# Designing a nanobody against the Herbaspirillum phosphopantetheine-binding protein

Target, the phosphopantetheine-binding protein from Herbaspirillum: MEWINIINEVVPYTMGGARNGVKLTGEEESFYDVGLDSLDVAALSVYLCEVLAVPPSVERNGDLGNIADMIAFLDQHAVRRNLTVPQIRALLD

Starting nanobody, the first template: QVQLVESGGGLVQAEGSLRLSCLVSGDTSSANSMGWYRQAPGKQREFVARIFRSGTIFYADSVRGRFTISKDNSKKTLYLQMGSLQPEDTAVYYCRLSTLEAYWGQGTQVTVSS

Modelled complex:
């Protein structure tokens, strides 16, 4: 599953469903382009790290509001891979 | 397998406090998070609070500032300290362990009288 698809599955959980209309297409430069704020991005990074089992020793340095930087971070550090949509939801619900 | 048992529910007056406990048995090493949910009569079950393995905590807007989630790994127990309770908090409260296979407790009733 492409990183954009995984991110789109996680976004609704960051605000308890308040951001239900947000969907990345892969052409955006930043999460701020689609209406997320800095608290949304911080929550998103936490949920993604938990779902993908990024080790707690890995520091989330820098501004992950840039989507390419978030994808590169996940691609480098994600441990739990090949998740299906039902599995992502089971981990977050 | 994993089992979750809630306790600590009951009847309490408005503005009162209550602490819920969730005793966890079995292997929780694969858990992503633990949390509390609630279901009021005639409503869908809703998220209340979640604590991740990392220790990061999230609350529903309706309870932020009033409720505190915590865990004691030595006792294998998840807690929900509920303060400033209102009649709208009346619900069955459920403990959830979030793994690839989600686990739920049986629920404990909380009733807040006006």
């Amino acid at each position: 599953m492409e990183w954009i698809n995984i991110i789109n599955e996680v976004v609704p959980y960051t605000m308890g469903g308040a951001r239900n209309g947000v969907k990345l297409t892969g052409e955006e430069e930043s999460f701020y382009d689609v209406g997320l704020d800095s608290l949304d991005v911080a929550a998103l990074s936490v949920y993604l790290c938990e779902v993908l089992a990024v080790p707690p020793s890995v520091e989330r340095n820098g501004d992950l509001g840039n989507i390419a930087d978030m994808i590169a971070f996940l691609d480098q550090h994600a441990v739990r891979r090949n998740l299906t949509v039902p599995q992502i939801r089971a981990l977050l619900d | 397998q994993v089992q979750l048992v809630e306790s600590g529910g009951g009847l309490v007056q408005a503005e009162g406090s209550l602490r819920l406990s969730c005793l966890v048995s079995g292997d929780t090493s694969s858990a992503n998070s633990m949390g509390w949910y609630r279901q009021a009569p005639g409503k869908q079950r809703e998220f209340v609070a979640r604590i991740f393995r990392s220790g990061t905590i999230f609350y529903a807007d309706s309870v932020r500032g009033r409720f505190t989630i915590s865990k004691d790994n030595s006792k294998k127990t998840l807690y929900l300290q509920m303060g400033s309770l209102q009649p709208e908090d009346t619900a069955v409260y459920y403990c959830r362990l979030s793994t690839l296979e989600a686990y739920w407790g049986q629920g404990t009733q909380v009733t807040v009288s006006s």

Every structure and every effect on binding described here is computed from models, and none has been tested in the laboratory.

## Round 1: S98P

What happens when the serine at position 98 of the binder, in the third binding loop (CDR3), becomes proline? Positions here are counted straight along each chain, not by an antibody scheme.

S98P scores below the template, so the starting design is kept. The swap trades a small polar side chain for a rigid, nonpolar ring. Neither version is placed reliably on the target by the model, so there are no trustworthy contacts to explain the drop.

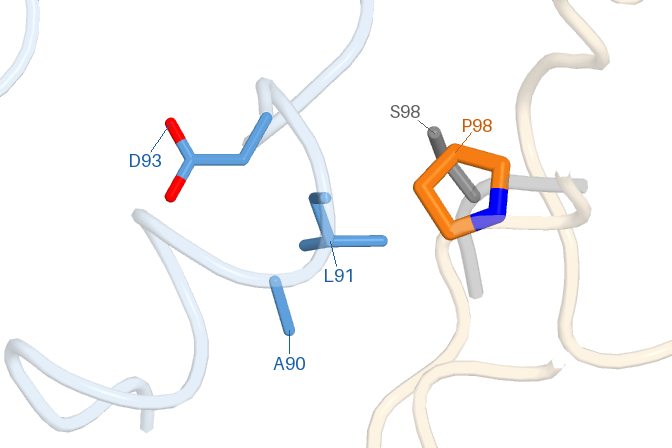
S98P in close-up, with the old side chain gray, the new one orange and the target's A90, L91 and D93 blue. Here and below, any dashes link polar atoms that lie close in one sampled model; the text follows the consensus of the predictions, so the two can differ.

## Round 2: T99D and A102P

What if two CDR3 positions change together, with T99 becoming aspartate and A102 becoming proline?

With T99D and A102P, predicted binding is weaker, and the template stays as it was. One mutation adds a negative charge and the other a rigid ring, but the pair cannot be separated here. The poses are again too uncertain to show what either residue does.

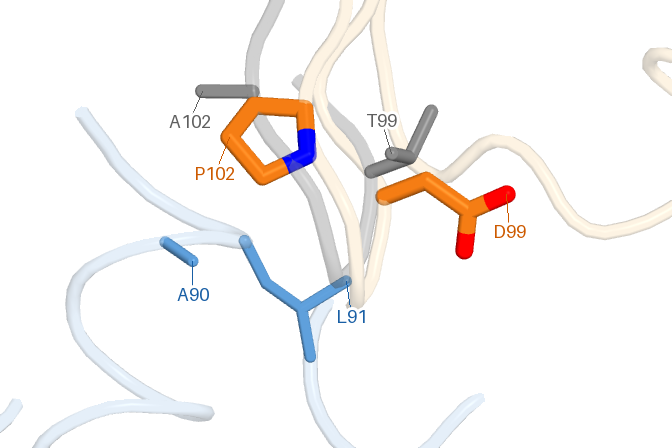
T99D and A102P in close-up, with the target's A90 and L91.

## Round 3: N32Y and T99G

Could a large aromatic side chain in the first loop (CDR1), N32Y, work alongside the removal of a side chain in CDR3, T99G?

The N32Y and T99G pair falls below the template, which is retained. Tyrosine is much bulkier than asparagine, while glycine leaves position 99 with no side chain at all. Either change could be responsible, and without a dependable pose the contacts cannot settle it.

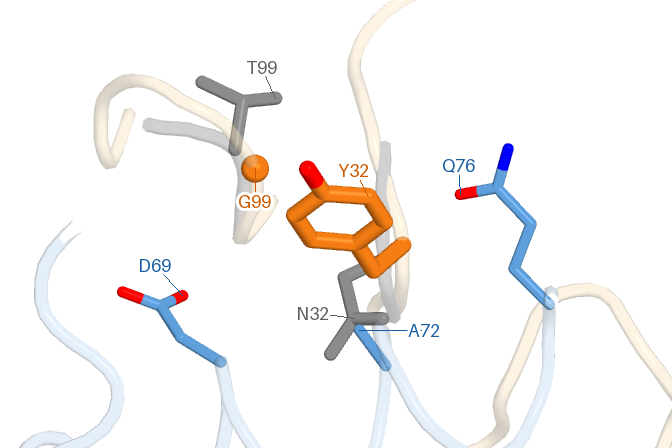
N32Y and T99G in close-up, the old binder laid onto the new pose, with the target's D69, A72 and Q76.

## Round 4: T99D

How does T99D fare on its own, without a partner mutation?

Alone, T99D still scores below the template, and the starting design remains in place. Aspartate brings a negative charge where threonine is neutral. This shows that the charge swap is unfavorable in the model even by itself, although no reliable contact reveals why.

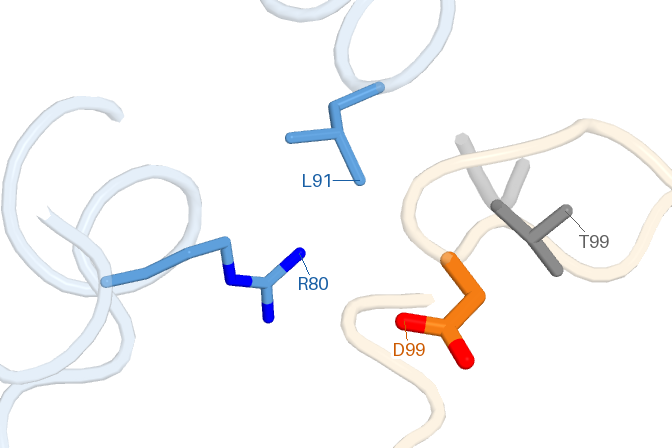
T99D in close-up, with the target's R80 and L91.

## Round 5: F58Y and T99D

What does a hydroxyl group on the aromatic ring at position 58, in the second loop (CDR2), do when F58Y is combined with T99D?

F58Y with T99D gives weaker predicted binding than the template, which does not change. T99D is already unfavorable alone, so this round says little about the tyrosine. F58Y keeps the ring and adds polarity, but its own effect stays unknown, as do its contacts.

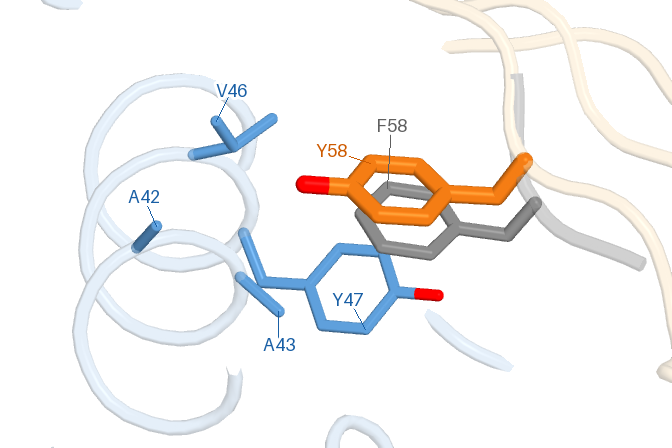
F58Y in close-up, with the target's A42, A43, V46 and Y47.

## Round 6: F58M

Can a flexible, nonpolar methionine stand in for the phenylalanine at position 58?

F58M scores below the template, so phenylalanine stays. Methionine is still greasy but lacks the aromatic ring, which may matter here. That is only a suggestion, since the model has no confident placement for either version.

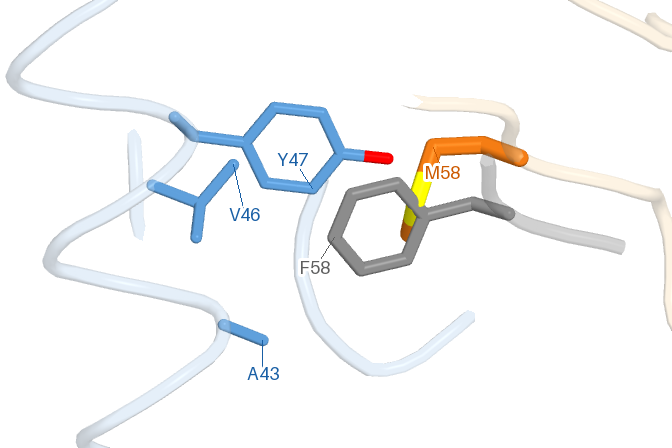
F58M in close-up, with the target's A43, V46 and Y47.

## Round 7: N32I and R53I

What if two polar residues, N32 in CDR1 and R53 in CDR2, both become isoleucine?

With N32I and R53I the modelled interface improves, and this double mutant becomes the new template. The binder now has a pose that can be read. I32 rests against the target's E50, V51 and L91, while I53 makes no lasting contact with the target. A nonpolar side chain plausibly suits V51 and L91 better than asparagine does, but the two mutations came together, so the gain cannot be firmly assigned to either.

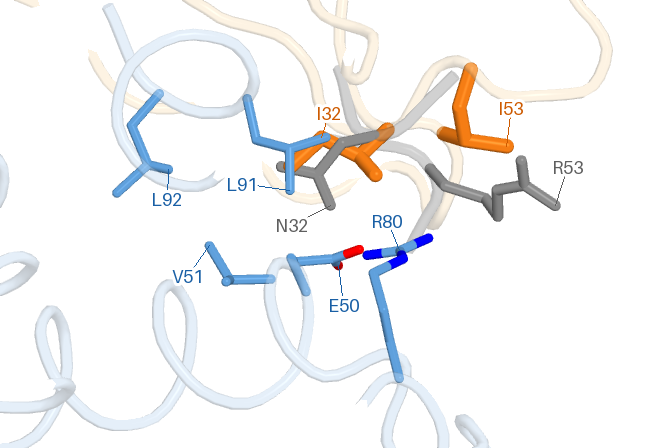
N32I and R53I in close-up, with the target's E50, V51, R80, L91 and L92.

## Round 8: F52L and S98R

How does the template respond when F52 in CDR2 becomes the smaller leucine and S98 in CDR3 becomes the large, charged arginine?

F52L with S98R lands far below the template, and neither is carried forward. In the template, F52 lies against the target's V46, Y47 and E50, and S98 touches L91. The variant has no reliable pose, so those contacts can no longer be counted on. Losing the aromatic ring or crowding a charge near L91 could each contribute; the round does not separate them.

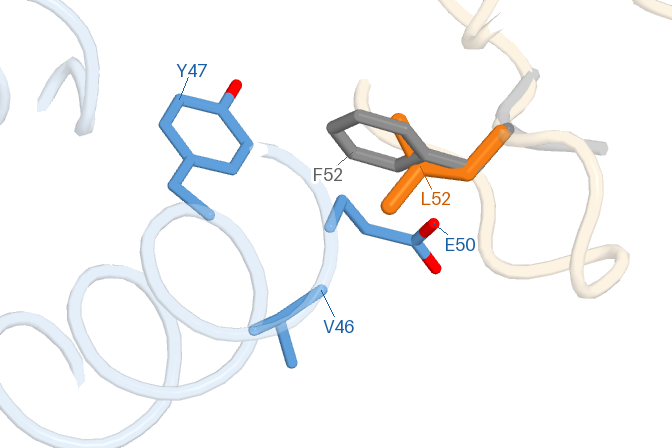
F52L in close-up, the variant laid onto the earlier design's pose, with the target's V46, Y47 and E50.

## Round 9: F58S

What becomes of position 58 when its phenylalanine is cut down to serine?

F58S makes predicted binding far weaker, and the template keeps F58. The phenylalanine sits against the target's A43, V46 and Y47, a largely nonpolar patch. Serine is small and polar, so it probably cannot fill that space, and the model loses its confident pose.

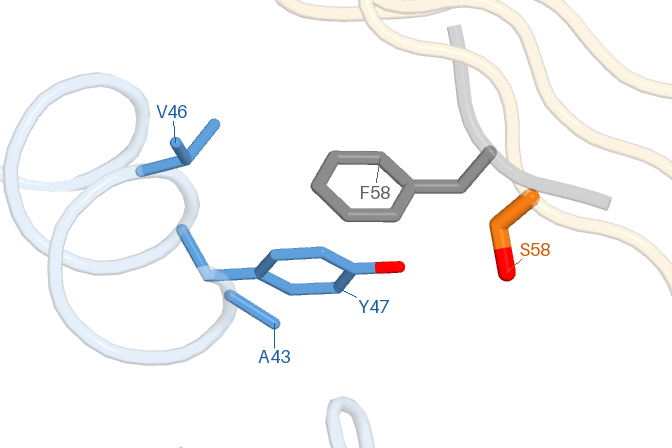
F58S in close-up, with the target's A43, V46 and Y47.

## Round 10: A102P

What does A102P do by itself, now that the template carries I32 and I53?

A102P scores above the template and is carried forward. The old alanine touches the target's A90, and the new proline touches the same residue. With the listed contact unchanged, the contacts do not explain the gain.

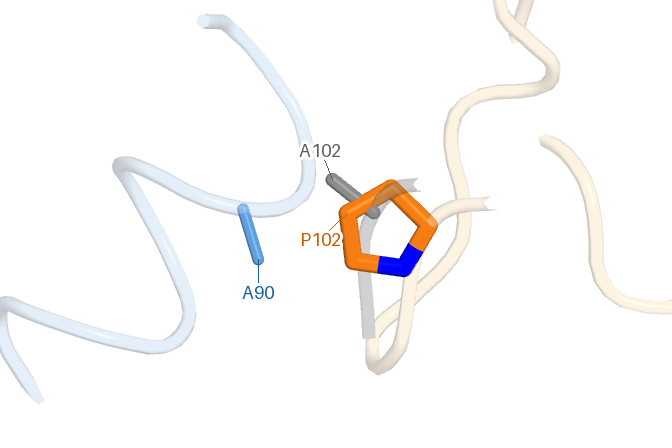
A102P in close-up, with the target's A90.

## Round 11: I32H

Would histidine, a polar ring, serve in place of the isoleucine at position 32?

With I32H the modelled interface deteriorates sharply, and I32 is kept. Isoleucine lies against E50, V51 and L91 of the target, whereas the histidine variant has no dependable pose. Histidine's polarity is probably a poor match for V51 and L91.

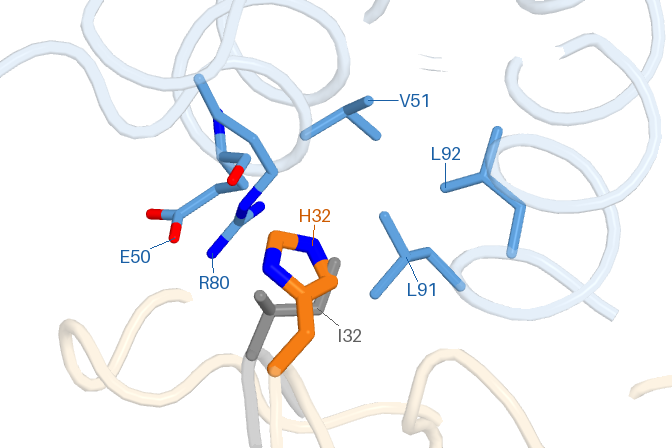
I32H in close-up, with the target's E50, V51, R80, L91 and L92.

## Round 12: I32T and P102I

What if position 32 becomes threonine while P102 becomes isoleucine?

I32T and P102I together score far below the template, which holds. At stake are I32's contacts with E50, V51 and L91 and P102's contact with A90, none of which survives in a confident pose. Threonine is more polar than isoleucine, which may hurt at position 32, but the share due to P102I is unknown.

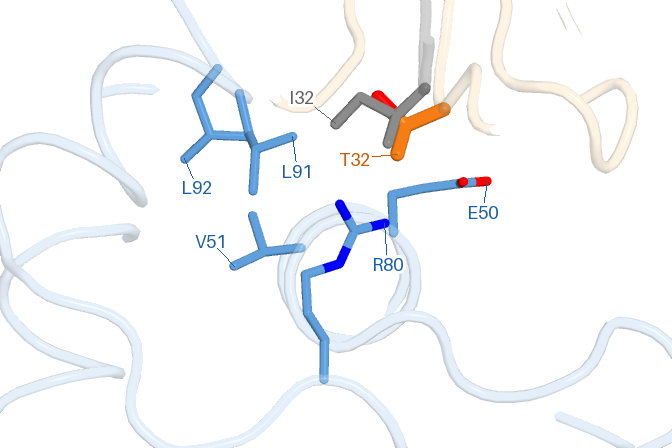
I32T in close-up, with the target's E50, V51, R80, L91 and L92.

## Round 13: T56E

Does a longer, negatively charged side chain change anything at position 56 in CDR2?

T56E scores level with the template, so the threonine remains. Both side chains rest against the target's V46. This spot seems to tolerate the added length and charge, with neither a clear benefit nor a clear cost.

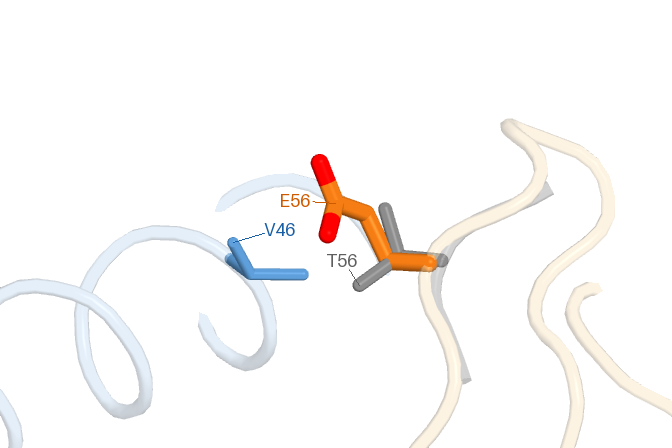
T56E in close-up, with the target's V46.

## Round 14: R96I

What happens if the arginine at position 96 in CDR3 gives way to isoleucine?

R96I drops far below the template, and R96 stays. The arginine side chain hydrogen-bonds to the backbone of the target's A90 and sits against D93, whose negative charge complements its own positive one. Isoleucine can offer neither the hydrogen bond nor the charge, which likely accounts for the loss of a confident pose.

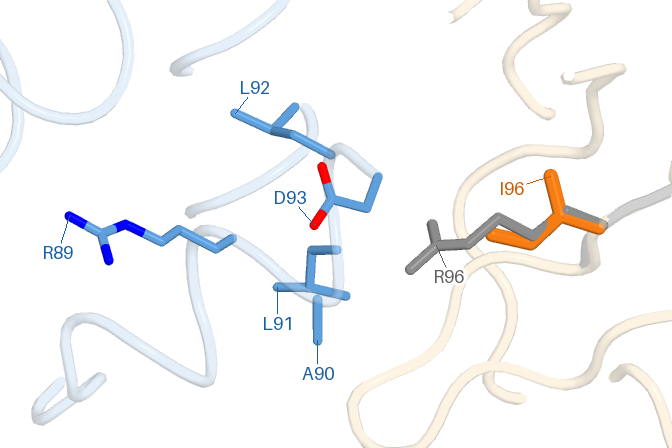
R96I in close-up, with the target's R89, A90, L91, L92 and D93.

## Round 15: F52D and L100V

How do a negative charge at position 52, F52D, and a slightly shorter side chain at position 100 in CDR3, L100V, fare together?

F52D with L100V gives far weaker predicted binding, and the template is unchanged. F52 contacts the target's V46, Y47 and E50, while L100 contacts Q87 and L91. An aspartate facing the negative E50 is a likely problem, though the smaller valine may also play a part.

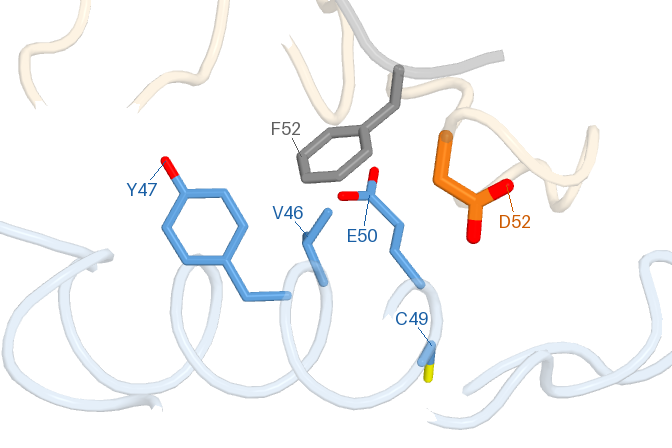
F52D in close-up, with the target's V46, Y47, C49 and E50.

## Round 16: R50D and P102L

What if R50 in CDR2 switches from positive to negative, as aspartate, while P102 becomes leucine?

R50D and P102L score far below the template, so both are dropped. R50 hydrogen-bonds to the target's Y47 and to the backbone of L92. In the variant the binder adopts a different pose: D50 forms a salt bridge with the target's R80 but lies near E50, which is also negative, and L102 makes only slight contact with E50 and E59 instead of resting on A90. Repulsion from E50 may contribute, but the two mutations cannot be told apart.

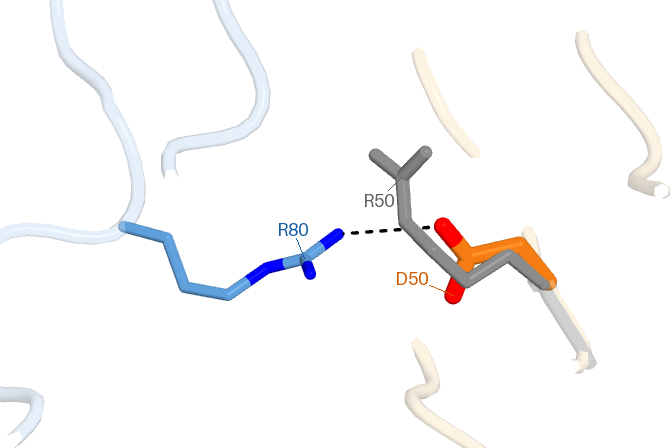
R50D in close-up, the old binder laid onto the new pose, with the target's R80.

## Round 17: T56S

And what if position 56 simply loses a methyl group, threonine becoming serine?

T56S scores above the template and replaces it. Threonine rests against V46, while serine only grazes it. Less contact alongside a better score means the contacts do not explain this result.

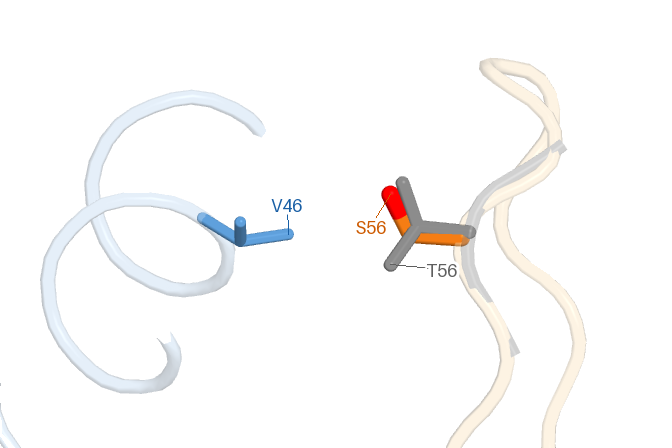
T56S in close-up, with the target's V46.

## Which design comes out on top?

The best design is the starting nanobody with N32I, R53I, T56S and A102P. Its predicted binding is far stronger than the start's, and the model is moderately confident in its interface.

Final nanobody: QVQLVESGGGLVQAEGSLRLSCLVSGDTSSAISMGWYRQAPGKQREFVARIFISGSIFYADSVRGRFTISKDNSKKTLYLQMGSLQPEDTAVYYCRLSTLEPYWGQGTQVTVSS

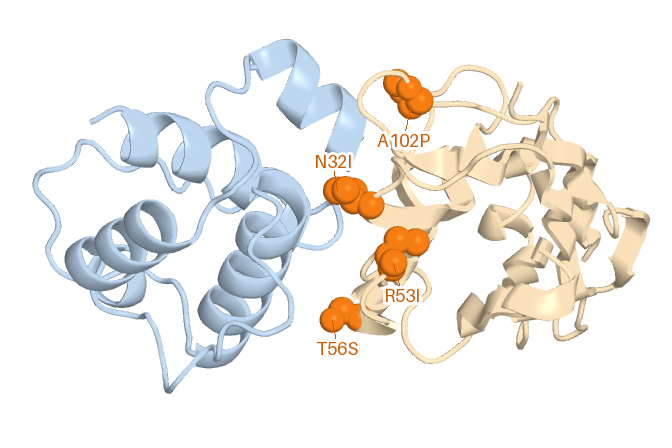
The whole final complex, with the target pale blue, the binder pale orange and the side chains that differ from the start shown as orange spheres.

## What does this target want from a binder?

The predictions favor nonpolar side chains against the target's greasy patches. At position 58, phenylalanine covers A43, V46 and Y47; serine is far worse, methionine also loses in an early, poorly placed model, and tyrosine was never tested alone. Phenylalanine at 52 meets V46, Y47 and E50, and both replacements fail, though always with a partner mutation. At 32, isoleucine suits E50, V51 and L91, and histidine is a clear step down.

They also favor polar and charged groups in specific places. R96, beside D93 and bonded to the backbone of A90, is best left alone. R50 bonds to Y47 and the backbone of L92, and its swap to aspartate fails only in company with P102L. Two residues that were never varied, S54 and Y37, hydrogen-bond to E50 and to the backbone of D93, and so seem worth keeping.

In CDR3, S98 and L100 touch L91, with L100 also reaching Q87; their replacements do not score well, but only S98P was tried alone, on the poorly placed start. Proline at 102 beats alanine, for reasons the contacts do not show. Position 56 is forgiving, with serine preferred.

What to avoid, on these predictions, is polarity at 32, a lost aromatic ring at 58, a lost positive charge at 96 and aspartate at 99. New negative charge close to the target's E50 also looks risky, though that evidence comes only from paired mutations.